Researcher: The surface this binder covers is a largely hydrophobic patch of helices and neighbouring loops on DctD, the C4-dicarboxylate transport transcriptional regulatory protein from Pseudomonas. The design is a minibinder of 92 residues.

The target sequence is: MSPTVLVVEDDEILRSLTGDAISLLGVCVVGCASADDALPMLEGSSSIVLVMTDISMPGSMDGLELAQVIWLRWPSLPVIVTSGNRSLPDGLLPSHAMFLRKPWSLDALHQAVKAYLPA

The starting design is: SPEAKENLRMAKLWVKWLIKHAKKVMKITKKEIKKAEGEGDKDAADMLKDVLKKLKIIFWKAMYLYETDLDNPKILTLIDQFLPLVVKVLMR

Computed backbone of the complex, before any changes:
């Protein structure tokens, strides 16, 4: 079973760009446009080992809300939260979560993803 | 050497990645310029025209590296220049 990273990003270009960049680490990547699409994928797959989600997404929930649902339902599943906003309120992220500010460097993206992939 | 061979392979993959996505972002930037002009948003149009100019330079440098010089540090520098421009176009 190949470890898979789920990229949740509403912009098709950002989603494709980010997913392609992560896949160069040699992992499988799947993408979706919303939290509403992400949850069924998580329910249907045990191969997803990391979620990367943008905070700002249209739909019924944003990326922070999605992260909170994930932490409740899959408490060991790491989440990388991305934002163009320079700040997040302190204390929103548990120890197995990470914030990655846009624009991220390639090195910062790869370091963030590698931190949560199996060795 | 095996290490040099792997470095060249990875450099080719990153150059291909940059060419692919720079081309896509340039296309959408041109569309966004037309949209901003149609809305009378001169500041957005001027910013996007500056971004498009920078994207074209990055694209031609990536094409040059693909054909002549696959130095991994140069491609990583180009990618780090490219990504902030993507954010300016897609998150304005």
């Amino acid at each position: 079973m190949s470890p898979t990273v789920l990229v949740v990003e509403d912009d098709e270009i950002l989603r494709s760009l980010t997913g392609d960049a992560i896949s160069l680490l040699g992992v499988c990547v799947v993408g979706c446009a919303s939290a509403d699409d992400a949850l069924p994928m998580l329910e249907g797959s045990s191969s997803i080992v990391l979620v990367m989600t943008d905070i700002s997404m249209p739909g019924s929930m944003d990326g922070l809300e999605l992260a909170q649902v994930i932490w409740l339902r899959w408490p060991s599943l790491p989440v990388i939260v991305t934002s163009g906003n320079r700040s997040l309120p302190d204390g929103l992220l548990p120890s197995h979560a990470m914030f990655l500010r846009k624009p991220w460097s390639l090195d910062a993206l790869h370091q963030a993803v590698k931190a949560y992939l199996p060795a | 050497s095996p290490e040099a061979k792997e470095n060249l392979r990875m450099a080719k993959l990153w150059v291909k990645w940059l060419i692919k996505h720079a081309k896509k972002v340039m296309k959408i930037t041109k569309k966004e310029i037309k949209k901003a002009e149609g809305e009378g948003d001169k500041d957005a149009a001027d910013m996007l025209k500056d971004v498009l100019k920078k994207l074209k330079i990055i694209f031609w440098k990536a094409m040059y590296l693909y054909e002549t010089d696959l130095d991994n540090p140069k491609i990583l520098t180009l990618i780090d220049q490219f990504l902030p421009l993507v954010v300016k176009v897609l998150m304005r």

How do they meet?

Modeller: The binder's first helix lies against target residues including Ile13, Leu17, Asp20 and Leu24. Its third helix also meets target Leu17 and reaches the stretch from Pro103 to Leu106. All structures and binding outcomes here are computed, not measured. Each trial is compared with the baseline, the best design so far.

Researcher: Does Leu83Thr, in the binder's third helix, favour or disfavour binding?

Modeller: It is predicted to disfavour binding strongly. Leu83 rests against target Leu17 and Trp104, whereas the threonine variant has no reliable bound position. A shorter, more polar side chain probably fills that hydrophobic site poorly. Leucine stays.

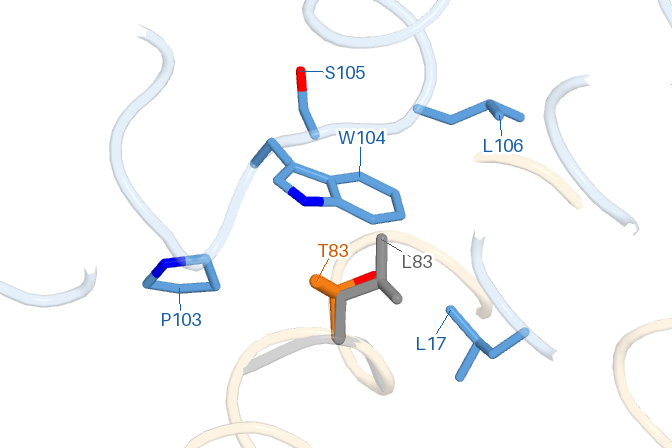
Leu83Thr is laid onto the earlier design's pose, with the old side chain gray, the new one orange, and target Leu17, Pro103, Trp104, Ser105 and Leu106 blue. Throughout, dashed lines are the polar contacts of just the one model drawn; the text counts only contacts that most of the models share.

Researcher: What is the expected effect of Trp14Tyr, in the first helix?

Modeller: It is expected to enhance binding, and it becomes the baseline. Tryptophan touches target Ala21, Leu24, Leu106 and His110, while tyrosine keeps only the leucines. Elsewhere, binder Trp17 gains target Leu24, and binder Leu83 gains target Ser105. The smaller ring may let its neighbours settle closer.

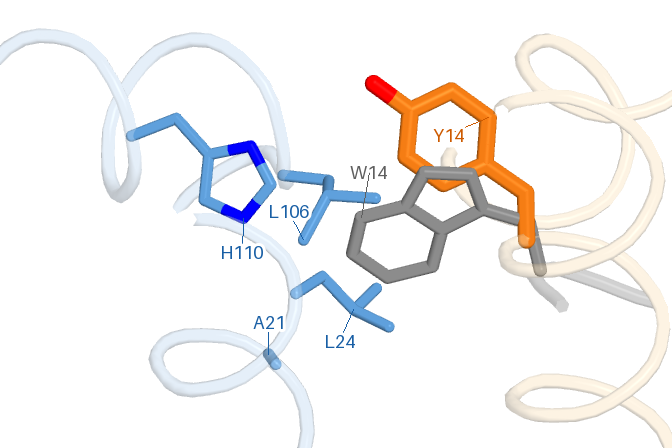
Trp14Tyr is shown with target Ala21, Leu24, Leu106 and His110.

Researcher: Is Asp80Val, in the third helix, likely to make the binder stickier?

Modeller: No, it is predicted to be far less sticky. Asp80 only grazes target Ser105 and Leu106, yet with valine the binder cannot be placed with confidence. Such light contact does not explain so large a loss, though valine's poor fit to helices might contribute. Aspartate stays.

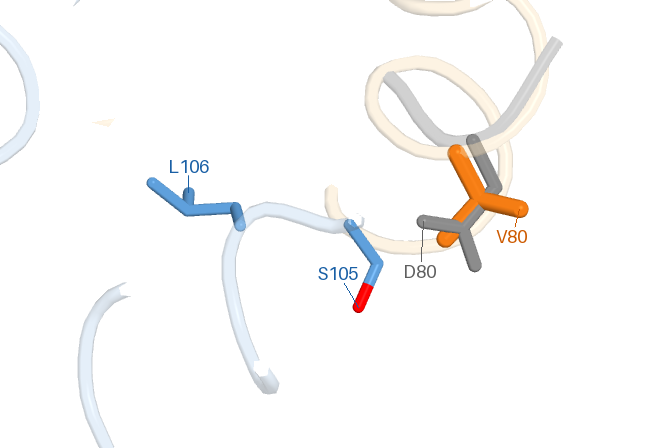
Asp80Val is shown beside target Ser105 and Leu106.

Researcher: Is Ile28Leu, in the first helix, tolerated without loss of affinity?

Modeller: Yes, predicted affinity is about the same. Either side chain rests on target Ile13, although binder Leu90 loses its contact with that residue. These similarly sized hydrophobic groups seem interchangeable here, and the baseline keeps isoleucine.

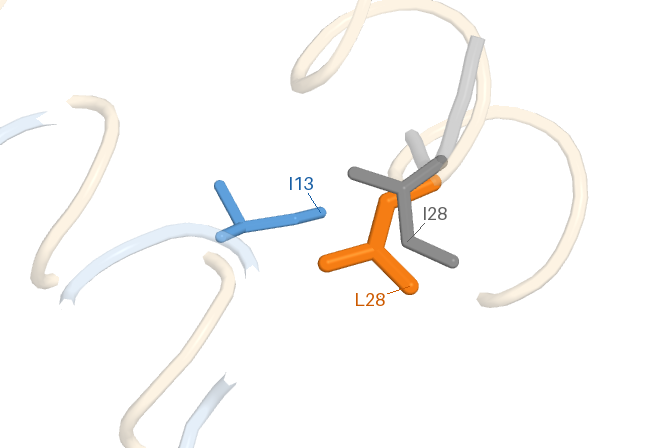
Ile28Leu is shown with target Ile13.

Researcher: Does Tyr14Phe favour or disfavour binding?

Modeller: It strongly disfavours predicted binding. Binder Tyr14 lies against target Leu24 and Leu106, and removing its hydroxyl leaves no dependable bound arrangement. Tyrosine and tryptophan both carry a polar group on the ring, which may matter, but no hydrogen bond appears in their contacts to confirm that. Tyrosine stays.

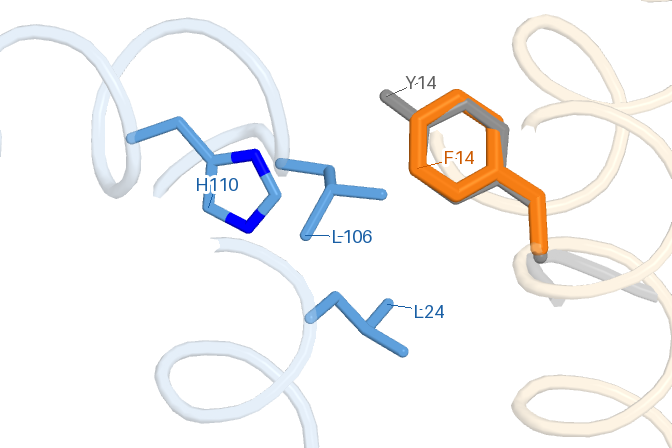
Tyr14Phe is shown with target Leu24, Leu106 and His110.

Researcher: What effect is expected from Met91Gln, in the binder's tail?

Modeller: Essentially no effect on binding is expected. Methionine leans on target Lys102, while the more polar glutamine only brushes it. That contact probably contributes little, and the baseline is unchanged.

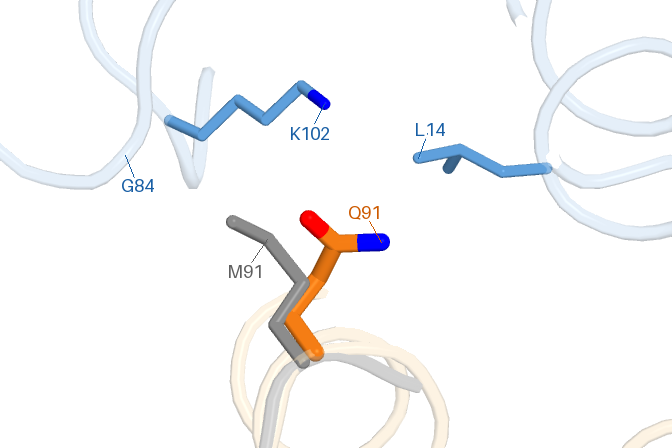
Met91Gln is shown near target Leu14, Gly84 and Lys102.

Researcher: Is Trp17Phe, in the first helix, likely to make the binder stickier?

Modeller: Yes, it is predicted to be far stickier, and it joins the baseline. Tryptophan covers target Leu17, Asp20, Ala21 and Leu24 and forms a hydrogen bond to the backbone of that Leu17. Phenylalanine gives up the bond but covers the same residues. I infer that the compact ring fits this helix face well enough to outweigh the loss.

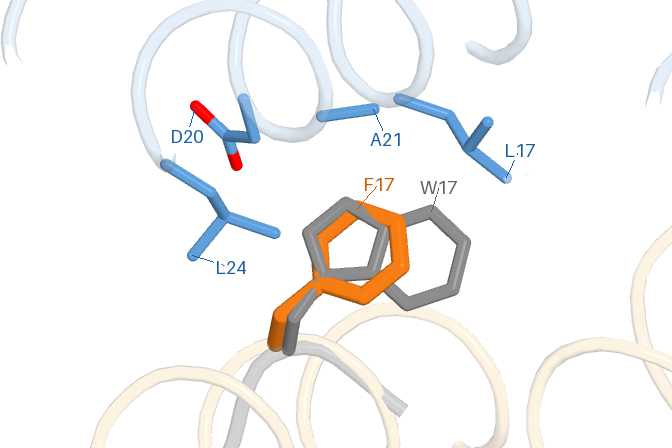
Trp17Phe is shown against target Leu17, Asp20, Ala21 and Leu24.

Researcher: Is Phe82Val, in the third helix, tolerated without loss of affinity?

Modeller: No, modelled affinity falls sharply. Phenylalanine reaches target Leu17, while valine makes no lasting contact with the target. It is hydrophobic too, but apparently too short to help bury that leucine. Phenylalanine stays.

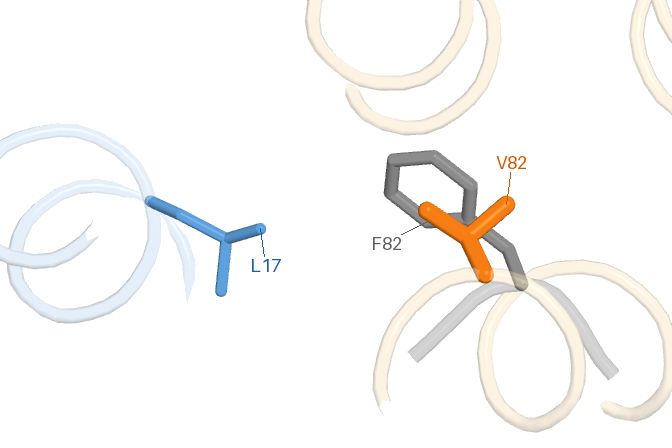
Phe82Val is shown with target Leu17.

Researcher: Does Leu83Met favour or disfavour binding?

Modeller: It is predicted to disfavour binding. Binder Leu83 touches target Leu17, Trp104 and Ser105, and methionine loses the serine. Together with the threonine result, this suggests a preference for a branched hydrophobic side chain of leucine's size, since flexible methionine may cost more to hold in place. Leucine is kept.

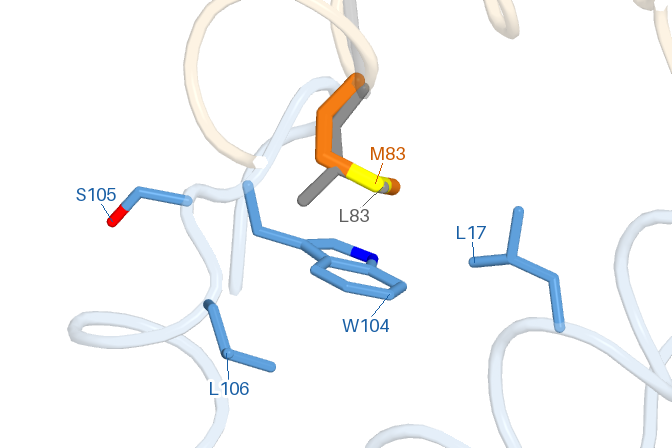
Leu83Met is shown with target Leu17, Trp104, Ser105 and Leu106.

Researcher: What is the expected effect of Lys20Thr, in the first helix?

Modeller: It is expected to diminish binding. Lysine forms a salt bridge with target Asp20, whereas the short, uncharged threonine has no persistent partner on the target. Losing that charge pair is the likely cause, and lysine stays.

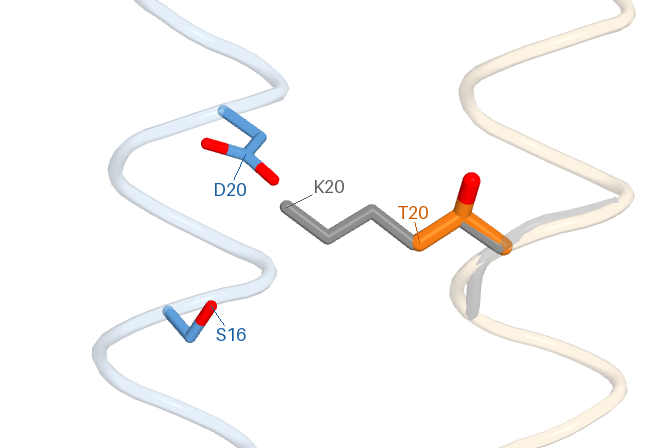
Lys20Thr is shown near target Ser16 and Asp20.

Researcher: Is His21Asn, at the next binder position, likely to make it stickier?

Modeller: No, it is modelled as less sticky. Histidine lies against target Ser16, Leu17 and Asp20 and forms a hydrogen bond to the aspartate. Asparagine keeps that bond and the leucine contact but loses the other packing. The ring's broader surface therefore seems to matter, and histidine stays.

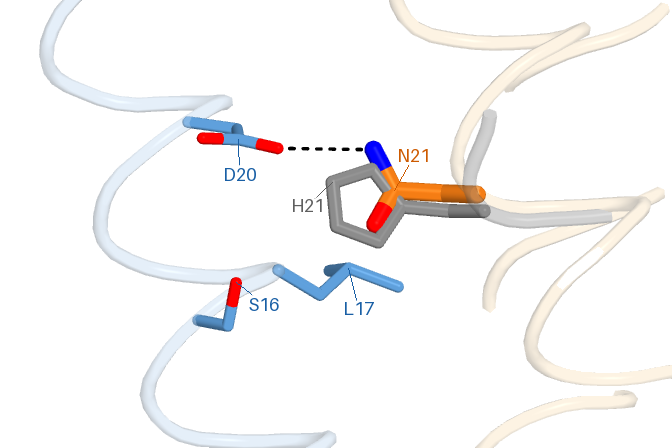
His21Asn is shown with target Ser16, Leu17 and Asp20.

Researcher: Is Asp69Asn, in a binder loop, tolerated without loss of affinity?

Modeller: Yes, computed affinity is essentially unchanged. Neither residue holds a contact with the target, so removing this negative charge probably matters little to the interface. The baseline keeps aspartate.

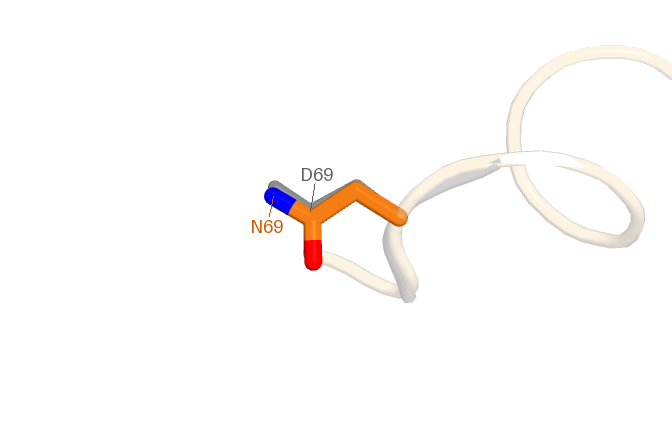
Asp69Asn is shown with no target residue close enough to draw.

Researcher: Does Met10Trp, in the first helix, favour or disfavour binding?

Modeller: It disfavours binding in the prediction. Methionine only skims target Leu24, while tryptophan presses against it, so the contacts alone do not explain the decline. The bulky ring may be awkward beside a leucine already covered by binder Tyr14 and Phe17. Methionine stays.

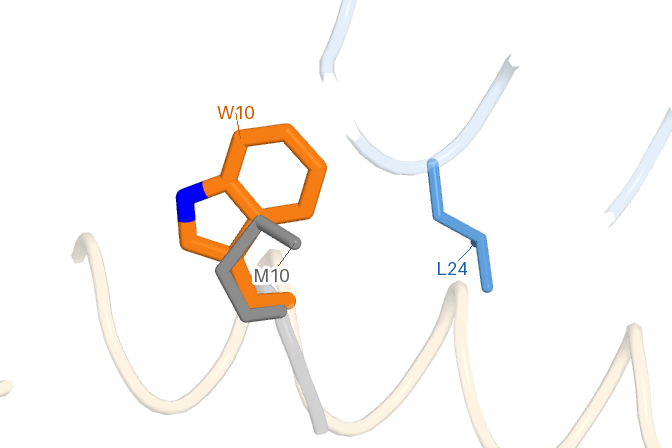
Met10Trp is shown beside target Leu24.

Researcher: What effect is expected from Val87Phe, in the third helix?

Modeller: It is expected to enhance binding, and it is carried into the baseline. Valine touches only target Pro103, whereas phenylalanine also reaches Leu14, Lys102 and Trp104. Binder Pro84 loses its contact with target Pro103, but the ring appears to more than compensate by spanning the space between the target's helix and loop.

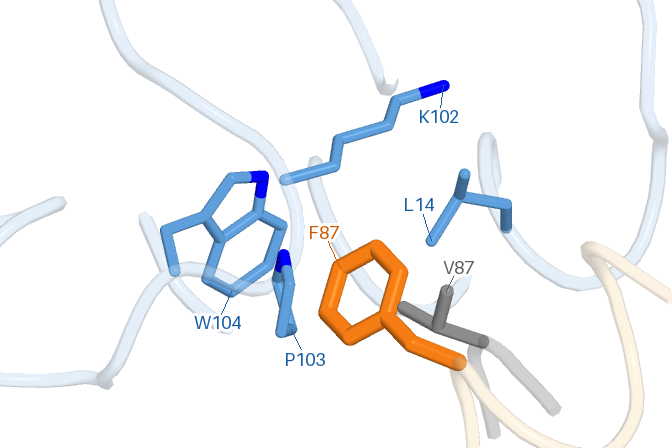
Val87Phe is shown with target Leu14, Lys102, Pro103 and Trp104.

Researcher: Is Leu90Asn, at the end of the third helix, likely to make the binder stickier?

Modeller: No, predicted binding is about unchanged. Leucine rests on target Ile13 and Leu14, while asparagine instead forms a hydrogen bond with target Asp11. Binder Met91 also loses its contact with target Lys102. The polar gain may roughly offset the lost packing, and the baseline keeps leucine.

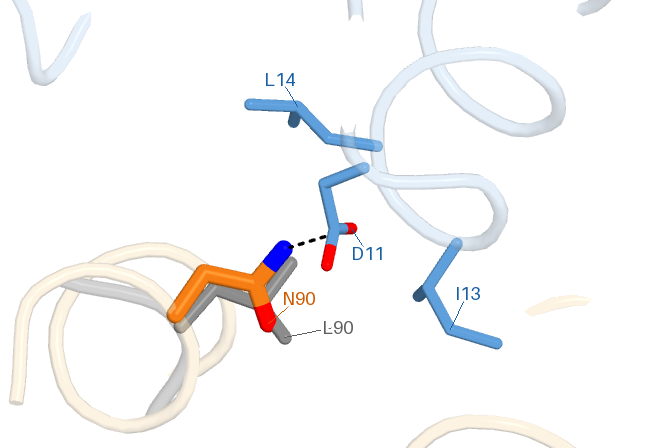
Leu90Asn is shown with target Asp11, Ile13 and Leu14.

Researcher: Is Leu83Ile tolerated without loss of affinity?

Modeller: Yes, modelled affinity is about the same. In this baseline, binder Leu83 meets target Leu17, Trp104, Ser105 and Leu106, and isoleucine retains Trp104 and Leu106. Binder Phe82 loses target Leu17, while binder Leu90 gains target Asp11. Keeping leucine's size and branched hydrocarbon character may be why isoleucine copes where threonine and methionine do not. The baseline stays as it is.

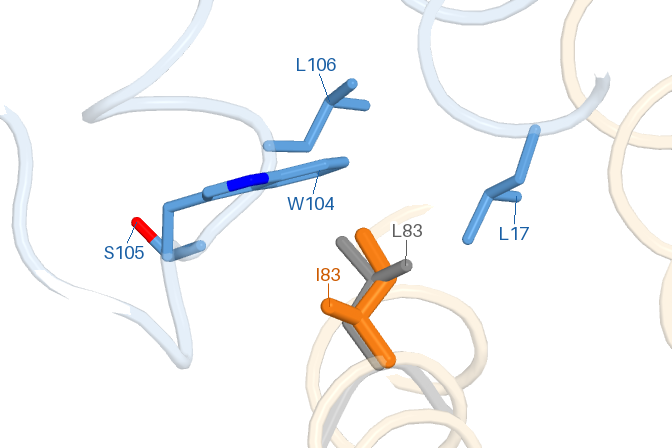
Leu83Ile is shown with target Leu17, Trp104, Ser105 and Leu106.

Researcher: Does Val25Ile, in the first helix, favour or disfavour binding?

Modeller: It is predicted to do neither. Both side chains only graze target Ile13, so the extra carbon seems to add no useful packing. Valine stays.

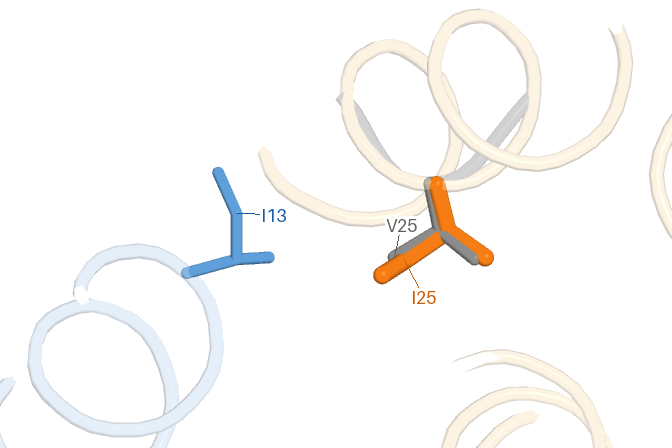
Val25Ile is shown near target Ile13.

Researcher: Which design ranks highest overall?

Modeller: The one carrying Trp14Tyr/Trp17Phe/Val87Phe. It is predicted to bind far better than the starting design, and its interface is modelled with confidence.

Its sequence is: SPEAKENLRMAKLYVKFLIKHAKKVMKITKKEIKKAEGEGDKDAADMLKDVLKKLKIIFWKAMYLYETDLDNPKILTLIDQFLPLVFKVLMR

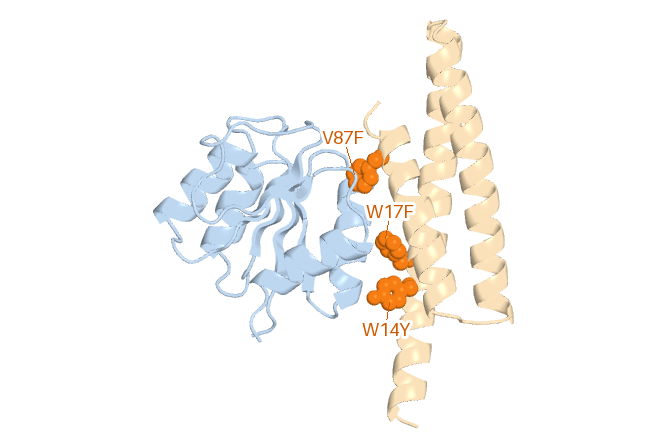
The whole final complex is shown with the target pale blue, the binder pale orange, and the side chains of Trp14Tyr/Trp17Phe/Val87Phe as orange spheres.

Researcher: What does this target want from a binder?

Modeller: The predictions favour well-fitted hydrophobic cover around target Leu17, with polar partners for target Asp20. On the binder's first helix, that means tyrosine at 14 against target Leu24 and Leu106, and phenylalanine at 17 across the target helix, each preferred to tryptophan. Binder Lys20 supplies the salt bridge to the aspartate, and His21 combines a hydrogen bond with ring packing.

On the third helix, they favour phenylalanine at 82 for its reach, leucine or isoleucine at 83 against target Trp104, and phenylalanine at 87 between target Leu14 and the loop around Pro103. Binder positions 25, 28, 69, 90 and 91 accept the alternatives tried, with no clear gain.

The largest predicted losses come from shrinking binder Phe82 to valine, putting threonine at 83, removing the Tyr14 hydroxyl, or replacing Asp80 with valine despite its light contact. The predictions also argue against threonine at 20, asparagine at 21, methionine at 83 and tryptophan at 10. Extra bulk appears to help only where the target has a place for it.